A tyrosine near the end of ParM, a chromosome segregation protein from Xenorhabdus sp. KJ12.1, offers a binder both a ring to lean on and a hydroxyl to hydrogen-bond with. It belongs to a mostly helical site that also includes hydrophobic side chains and a pair of adjacent lysines. Our binder is a 116-residue nanobody.

Target: MSEIKSKHRMSAIQRDILFSLFLLDKKMNSPVAVSDLRKILNKTRAVDLQISNFSVSCKTLKDRGYLLKYRDKITLRVAYRLTEKGMEEGEKEYVKRMNTIT

Starting design: QVQLQESGGGLVQAGGSLRLSCVASGRIDSLFLMVWFRQAPGKERKFVAAIDDANINPAESVKGRFTISRDNAKNTVHLQMNSLKPEDTAVYYCHSFRDMFTPFYWGKGTQVTVSS

Predicted starting complex, target first:
């Protein structure tokens, strides 16, 4: 990854994805289906994330090394989990959000 | 709004044990998740352990040594810390969530100091 790309800001949607997967990983210790993640994120949005746009956001994070992609053996749905890099970034986002609440 | 109070920290020698408590001012039986984090001097806060109605998830670095549990009748979550190491020295904070985007966070943390 170029130095410029390593210093790029993440979009708000990408930060929400990393934060959500971090927290859900601590709750479930398992991959999260794309459909479930999109539904969770849409609860706080005035305009719903459409499935194609959301899938592109997840793929971008995967291509950048933040996510691992899985296919659920039972439902055959696509799911994601954080890589080690993604876990570190998700944890930073979690801590940042917790500090701004207090 | 739910508020949290951490307690039970102190000074202990390596190999010893401490039991931390996090008391909530409101109901915890409907919480999405309760989490312990810690912050060593000059370091970032790091995840320690989480618990919900069904699952316990300790961080790898404390797995087998720390146990998280809850007492719904007392609105309390406990962190039992065994086989303590100097590396566990930190301020320990508890956080709770009603849902993913509505965290309740309150507390000044409780200091744990492990001497060698």
């Amino acid at each position: 990854m170029s130095e410029i790309k390593s210093k790029h800001r993440m979009s708000a949607i990408q930060r929400d994805i990393l934060f959500s997967l971090f927290l859900l990983d601590k709750k479930m210790n398992s991959p999260v289906a794309v459909s479930d993640l999109r539904k969770i994120l849409n609860k706080t949005r005035a305009v719903d994330l459409q499935i194609s746009n959301f899938s592109v956001s997840c793929k971008t994070l995967k291509d950048r090394g933040y996510l691992l992609k899985y296919r659920d053996k039972i439902t055959l749905r696509v799911a994601y989990r954080l890589t080690e890099k993604g876990m570190e970034e998700g944890e930073k986002e979690y801590v940042k959000r917790m500090n701004t609440i207090t | 709004q739910v508020q949290l109070q951490e307690s039970g920290g102190g000074l202990v020698q390596a190999g010893g044990s401490l039991r931390l408590s996090c008391v909530a001012s409101g109901r915890i039986d409907s919480l999405f998740l309760m989490v312990w984090f810690r912050q060593a001097p000059g370091k970032e806060r790091k995840f320690v352990a989480a618990i919900d109605d069904a699952n316990i998830n300790p961080a790898e670095s404390v797995k087998g040594r720390f146990t998280i549990s809850r007492d719904n009748a007392k609105n309390t979550v406990h962190l039992q810390m065994n086989s303590l190491k100097p590396e566990d020295t930190a301020v320990y904070y508890c956080h709770s969530f009603r849902d993913m985007f509505t965290p309740f966070y309150w507390g000044k943390g409780t200091q744990v100091t492990v001497s060698s």

Numbering runs sequentially along each chain, with no antibody scheme. Every structure and binding effect here is computed, not measured in a lab. Each round starts from the best design so far, and only improvements carry forward.

## Round 1: L33Y and F101P

Problem: The binder's L33, in CDR1, touches target L23 and K27, while F101, in CDR3, meets target F19, I40, L41 and T44. Which way does binding move with L33Y and F101P?

Solution: Sharply downward, in the prediction. No reliable pose emerges, and neither substitution can be blamed alone.

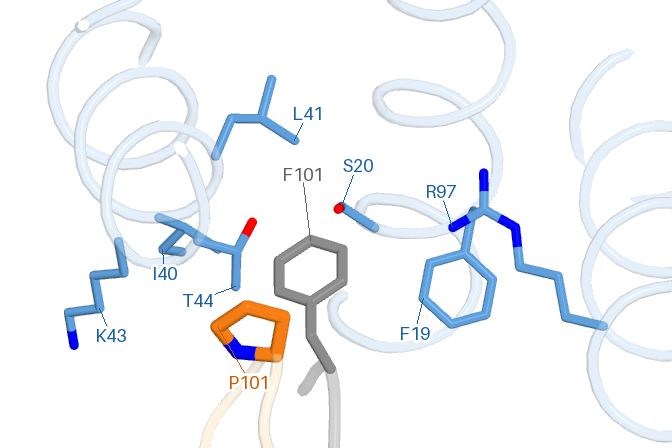
F101P near target F19, I40, L41 and T44, with the old side chain gray, the new one orange and target residues blue. Dashes in these pictures mark polar contacts in a single prediction; some don't hold up in repeat predictions, and the text doesn't count them.

## Round 2: Y105M

Problem: Y105, in CDR3, only grazes target T102. What is the verdict on Y105M?

Solution: Beneficial for predicted binding, so it is kept. M105 makes no consistent target contact at this stage, leaving the gain unexplained.

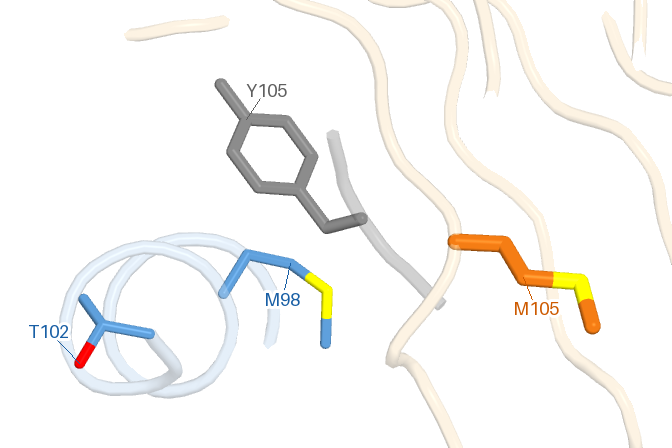
Y105M beside target M98 and T102.

## Round 3: A50I

Problem: A50, in CDR2, rests against target K26. Would A50I hurt the binder's grip?

Solution: Yes, the modelled grip is far weaker. The complex has no dependable pose, perhaps because a branched side chain cannot fit where a methyl group does.

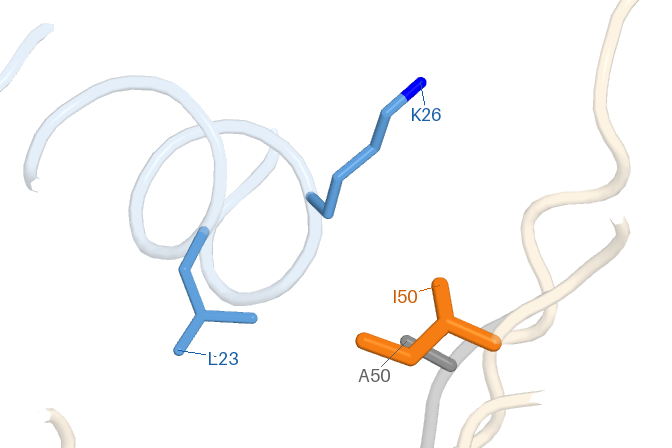
A50I with target L23 and K26.

## Round 4: V35T and D52N

Problem: V35, in CDR1, brushes target Y94, and D52, in CDR2, forms a salt bridge with target K27. With V35T and D52N, is binding increased, decreased or unchanged?

Solution: Increased, by prediction, and both join M105 in the best design so far. T35 still only brushes Y94, while N52 lies against K27 and hydrogen-bonds to its backbone. Binder L33, F47 and F97 gain packing with target K26, E91 and F19, respectively, though binder F37 loses target F22 and E91. An amide can donate a hydrogen bond that a carboxylate cannot, which may help, but neither substitution is tested alone.

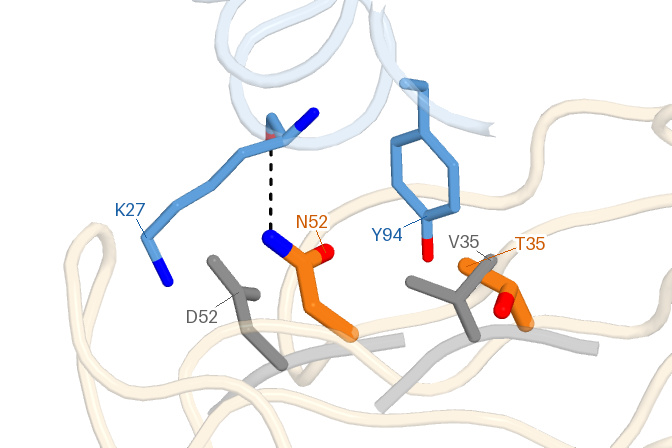
D52N and V35T with target K27 and Y94.

## Round 5: P103G

Problem: P103, in CDR3, sits against target M98 and I101. Does P103G improve binding?

Solution: No, predicted binding is much worse, with no trustworthy pose. Glycine removes both the ring's surface and its backbone restraint, and either could matter.

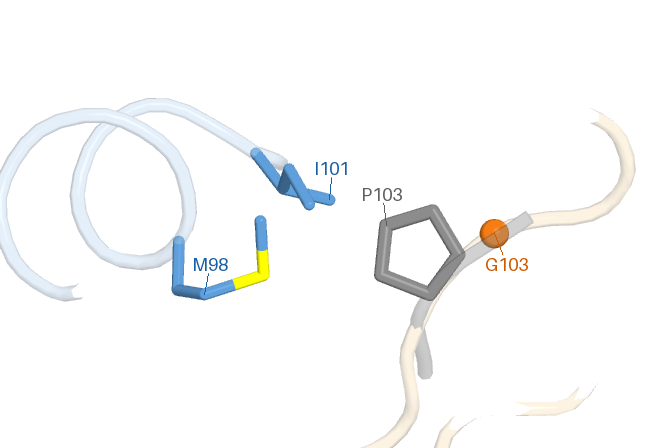
P103G laid onto the earlier design's pose, by target M98 and I101.

## Round 6: F32D and N55S

Problem: F32, in CDR1, touches target K27 and makes a backbone hydrogen bond with it. N55, in CDR2, hydrogen-bonds to that lysine's backbone. Is F32D with N55S harmful or helpful?

Solution: Very harmful, the prediction suggests, and the pose becomes uncertain. Lost aromatic packing or serine's shorter reach could be responsible.

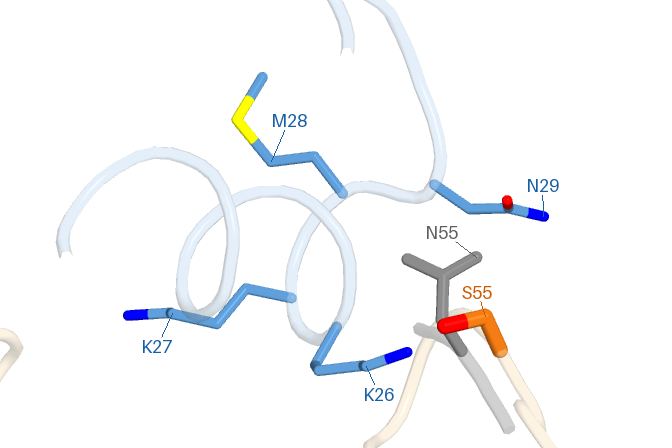
N55S near target K26, K27, M28 and N29.

## Round 7: F32L and L33P

Problem: Binder F32 holds target K27, and its neighbour L33 touches both K26 and K27. In which direction do F32L and L33P take binding?

Solution: Computed binding falls steeply. The pose shifts, putting L32 on target I40 and P33 on target L24 and K27, while framework contacts with target F22, Y94 and V95 are lost. The pair may reshape CDR1 enough to reseat the nanobody.

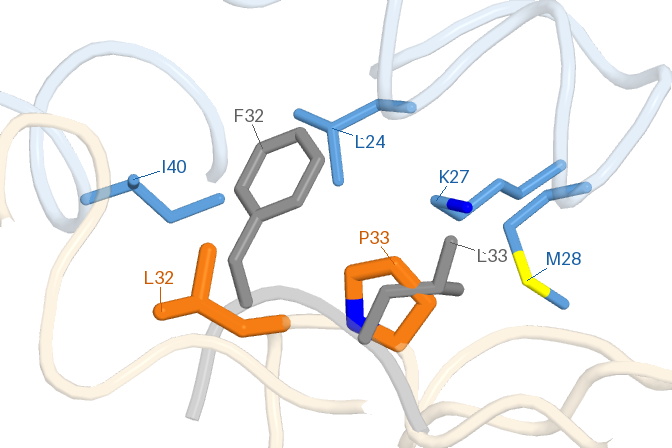
L33P and F32L near target L24, K27 and I40, with the old binder laid onto the new pose.

## Round 8: F101Y

Problem: Binder F101 now lies against target I40 and T44. What is the verdict on F101Y?

Solution: Strongly detrimental, as modelled. Y101 keeps only T44. Binder R98 and M100 gain contacts, but F32 and A50 let go of the target lysines. The added hydroxyl may be a poor match for the surface around hydrophobic I40.

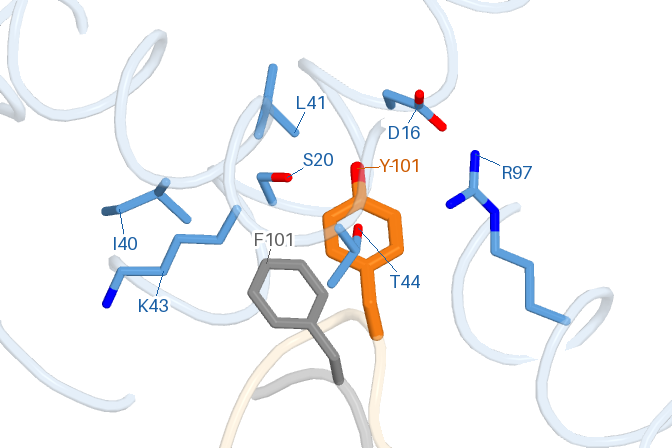
F101Y among target S20, I40, L41 and T44.

## Round 9: N57F

Problem: N57, in CDR2, leans on target K26. Would N57F loosen the binder's hold?

Solution: Yes, it is predicted to weaken binding greatly. No convincing pose appears, possibly because this spot suits asparagine's compact, polar amide.

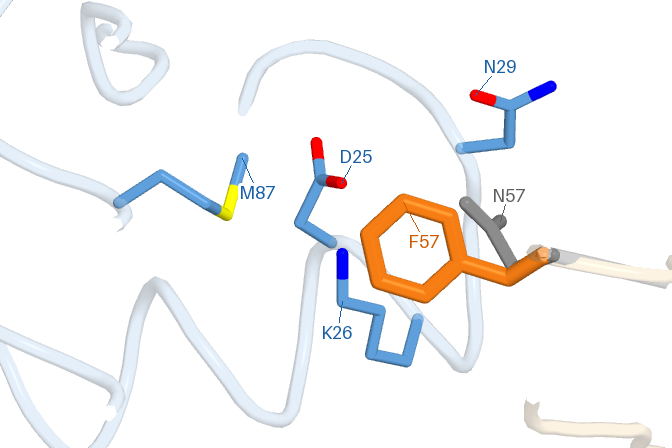
N57F laid onto the earlier design's pose, near target D25, K26 and N29.

## Round 10: P103T

Problem: Binder P103 contacts target M98 and I101. Does P103T leave binding increased, decreased or unchanged?

Solution: Greatly decreased, in the model. T103 keeps both partners, yet binder F47 and A50 lose packing on target E91 and K26, and N52 loses its hydrogen bond. Together with the glycine result, this suggests that proline's stiffness helps position the wider interface.

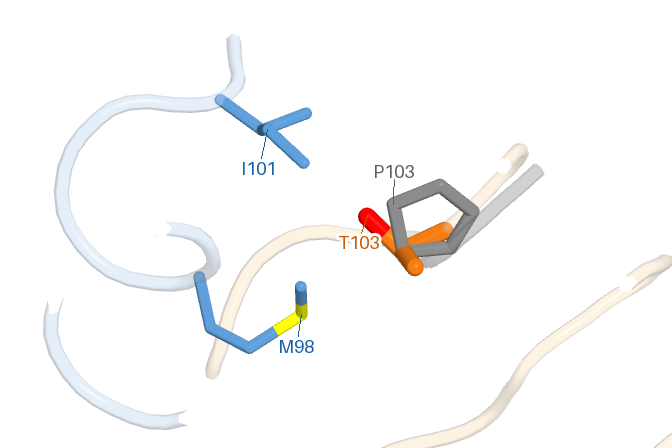
P103T beside target M98 and I101.

## Round 11: H95F

Problem: H95, in CDR3, hydrogen-bonds to target Y94 and nestles against it and M98. Does H95F improve binding?

Solution: No, expected binding is far poorer, and no pose can be trusted. Phenylalanine is aromatic too, but it is larger and cannot make that hydrogen bond, which is a likely cost.

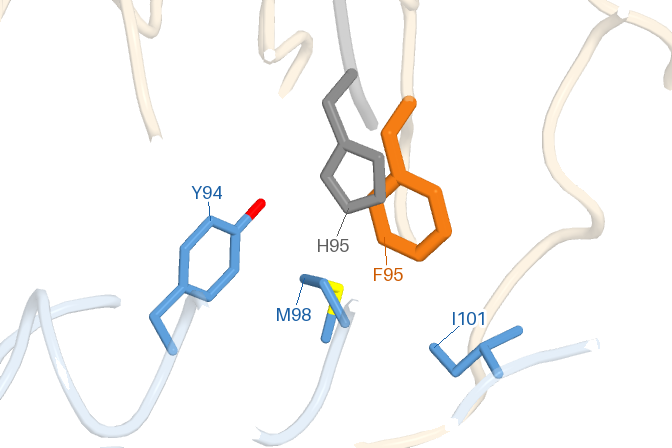
H95F with target Y94, M98 and I101.

## Round 12: F97L and M100F

Problem: In CDR3, F97 spans target F19, L23, Y94 and M98, while M100 reaches target S20, L24 and I40. Are F97L and M100F together harmful or helpful?

Solution: Apparently very harmful to predicted binding. F100 adds F19 and L23 to its contacts, but L97 retains only L23, and binder A50 and N52 lose their lysine packing. The extra contact at 100 seemingly cannot make up for these losses.

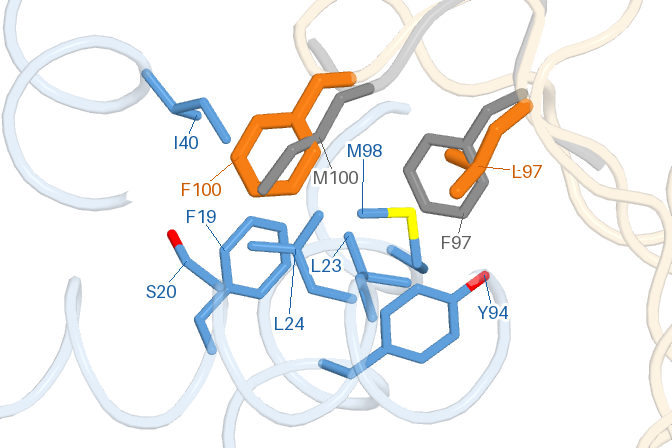
M100F and F97L among target F19, L23, I40, Y94 and M98.

## Round 13: N57V

Problem: Binder N57 adjoins target K26, and valine is similar in size. Which way does N57V move binding?

Solution: Far downward, by prediction, with no settled pose. Since phenylalanine also fares badly, lost polarity or shape is a likelier cause than bulk alone.

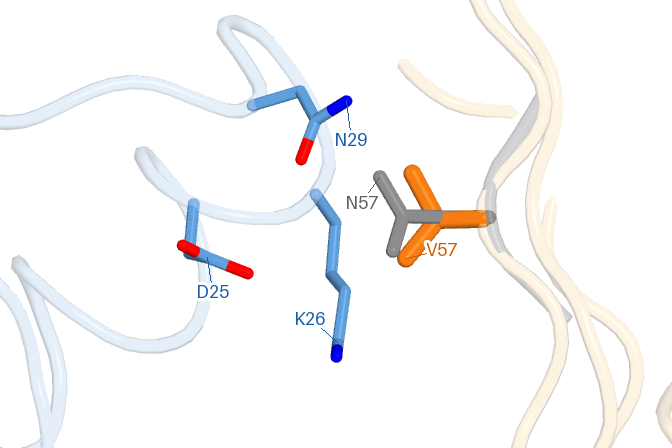
N57V laid onto the earlier design's pose, by target D25, K26 and N29.

## Round 14: M100L

Problem: Binder M100 touches target S20, L24 and I40. What is the verdict on M100L?

Solution: Highly detrimental to computed binding. L100 keeps S20 and gains L23 but gives up L24 and I40. Binder F32 picks up L24, while F47, A50 and F97 shed contacts. Branched leucine probably lacks methionine's flexible reach.

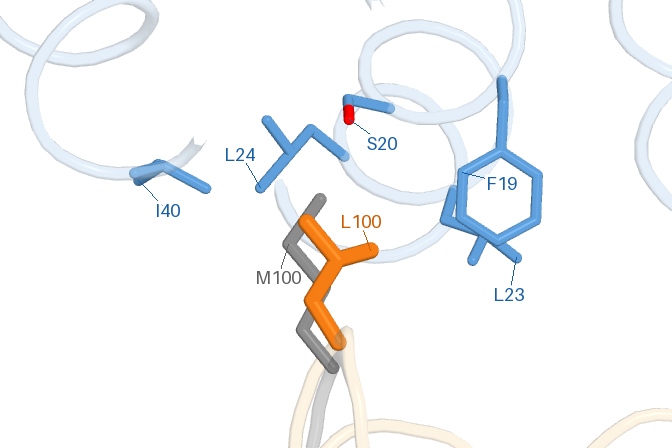
M100L near target S20, L23, L24 and I40.

## Round 15: A50G

Problem: Binder A50 meets target K26. Would A50G hurt the grip?

Solution: Yes, badly, according to the prediction, which finds no firm pose. With isoleucine also disfavored, a methyl group looks like the size that fits.

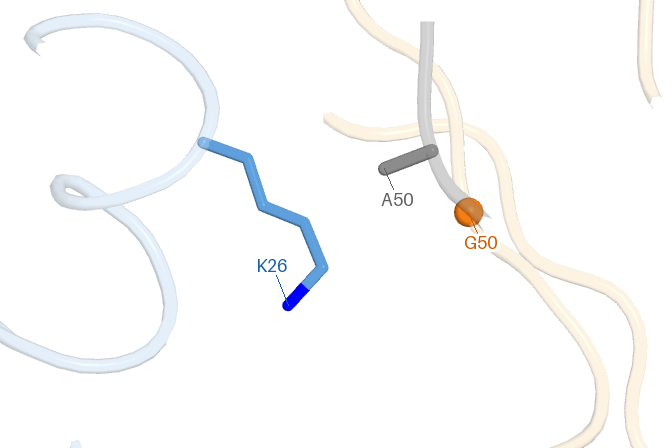
A50G beside target K26.

## Round 16: N57E and F101S

Problem: Binder N57 touches target K26, and binder F101 covers target I40 and T44. With N57E and F101S, is binding increased, decreased or unchanged?

Solution: Much decreased, as predicted by the model. With no reliable pose, there is no evidence of a salt bridge to K26. Losing the amide, the ring or both could explain the drop.

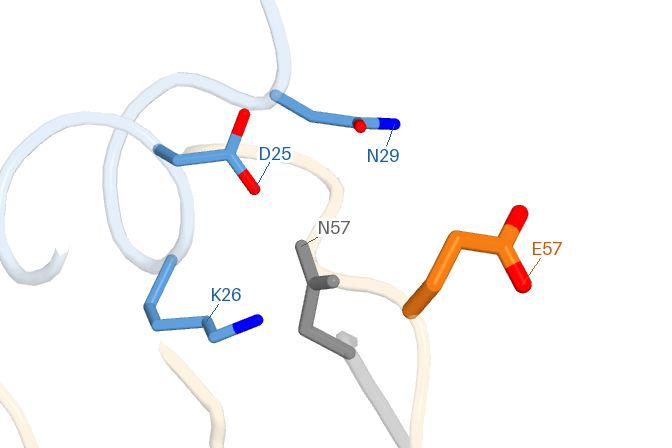
N57E laid onto the earlier design's pose, near target D25, K26 and N29.

## Round 17: F97Y

Problem: Binder F97 sits among target F19, L23, Y94 and M98. Does F97Y improve binding?

Solution: No, modelled binding is far worse. Y97 gains a hydrogen bond to Y94 but loses F19 and M98. Binder F32 and F101 add contacts, while F37, F47 and A50 lose some. Accommodating a hydroxyl in this hydrophobic cluster seems to cost more than the bond repays.

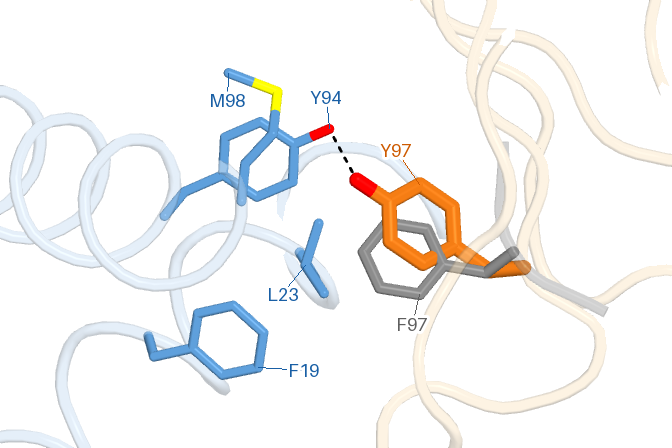
F97Y among target F19, L23, Y94 and M98.

## What this target wants

The best design overall comes from round 4 and carries V35T, D52N and Y105M. It is predicted to bind far better than the start, with a confidently modelled interface.

Final design: QVQLQESGGGLVQAGGSLRLSCVASGRIDSLFLMTWFRQAPGKERKFVAAINDANINPAESVKGRFTISRDNAKNTVHLQMNSLKPEDTAVYYCHSFRDMFTPFMWGKGTQVTVSS

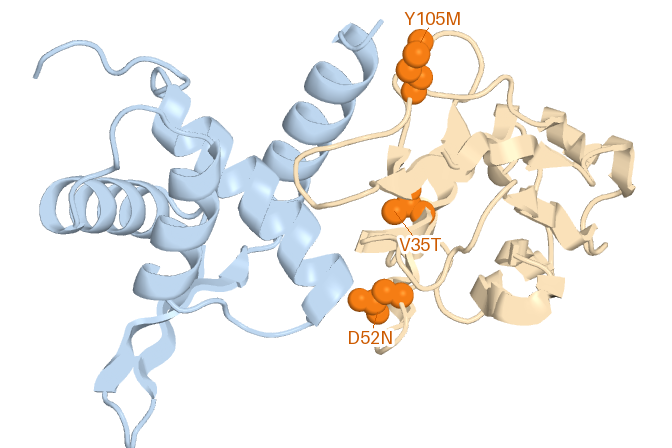
The final complex, with the target pale blue, the binder pale orange and side chains that differ from the start as orange spheres.

On the target's hydrophobic surface, the predictions favor a closely fitted CDR3: a histidine at 95 to hydrogen-bond with target Y94, plain phenyl rings at 97 and 101, a flexible methionine at 100 and a rigid proline at 103. Methionine is preferred over tyrosine at 105, and in the final model it touches target I101 and T102. Framework residues F37, R45, F47 and W106 extend the interface, though none is varied here.

Around target K26 and K27, the predictions favor packing and backbone hydrogen bonds, supplied by the binder's hydrophobic F32 and L33, small A50, and asparagines at 52, 55 and 57. The starting salt bridge to K27 appears dispensable. Evidence for positions 32, 33, 35, 52 and 55 comes only from paired substitutions.

The predictions argue against adding hydroxyls to the rings at 97 and 101, resizing A50, putting hydrophobic residues in place of N57 or H95, and replacing P103. Even a swap as mild as M100L carries a large predicted cost.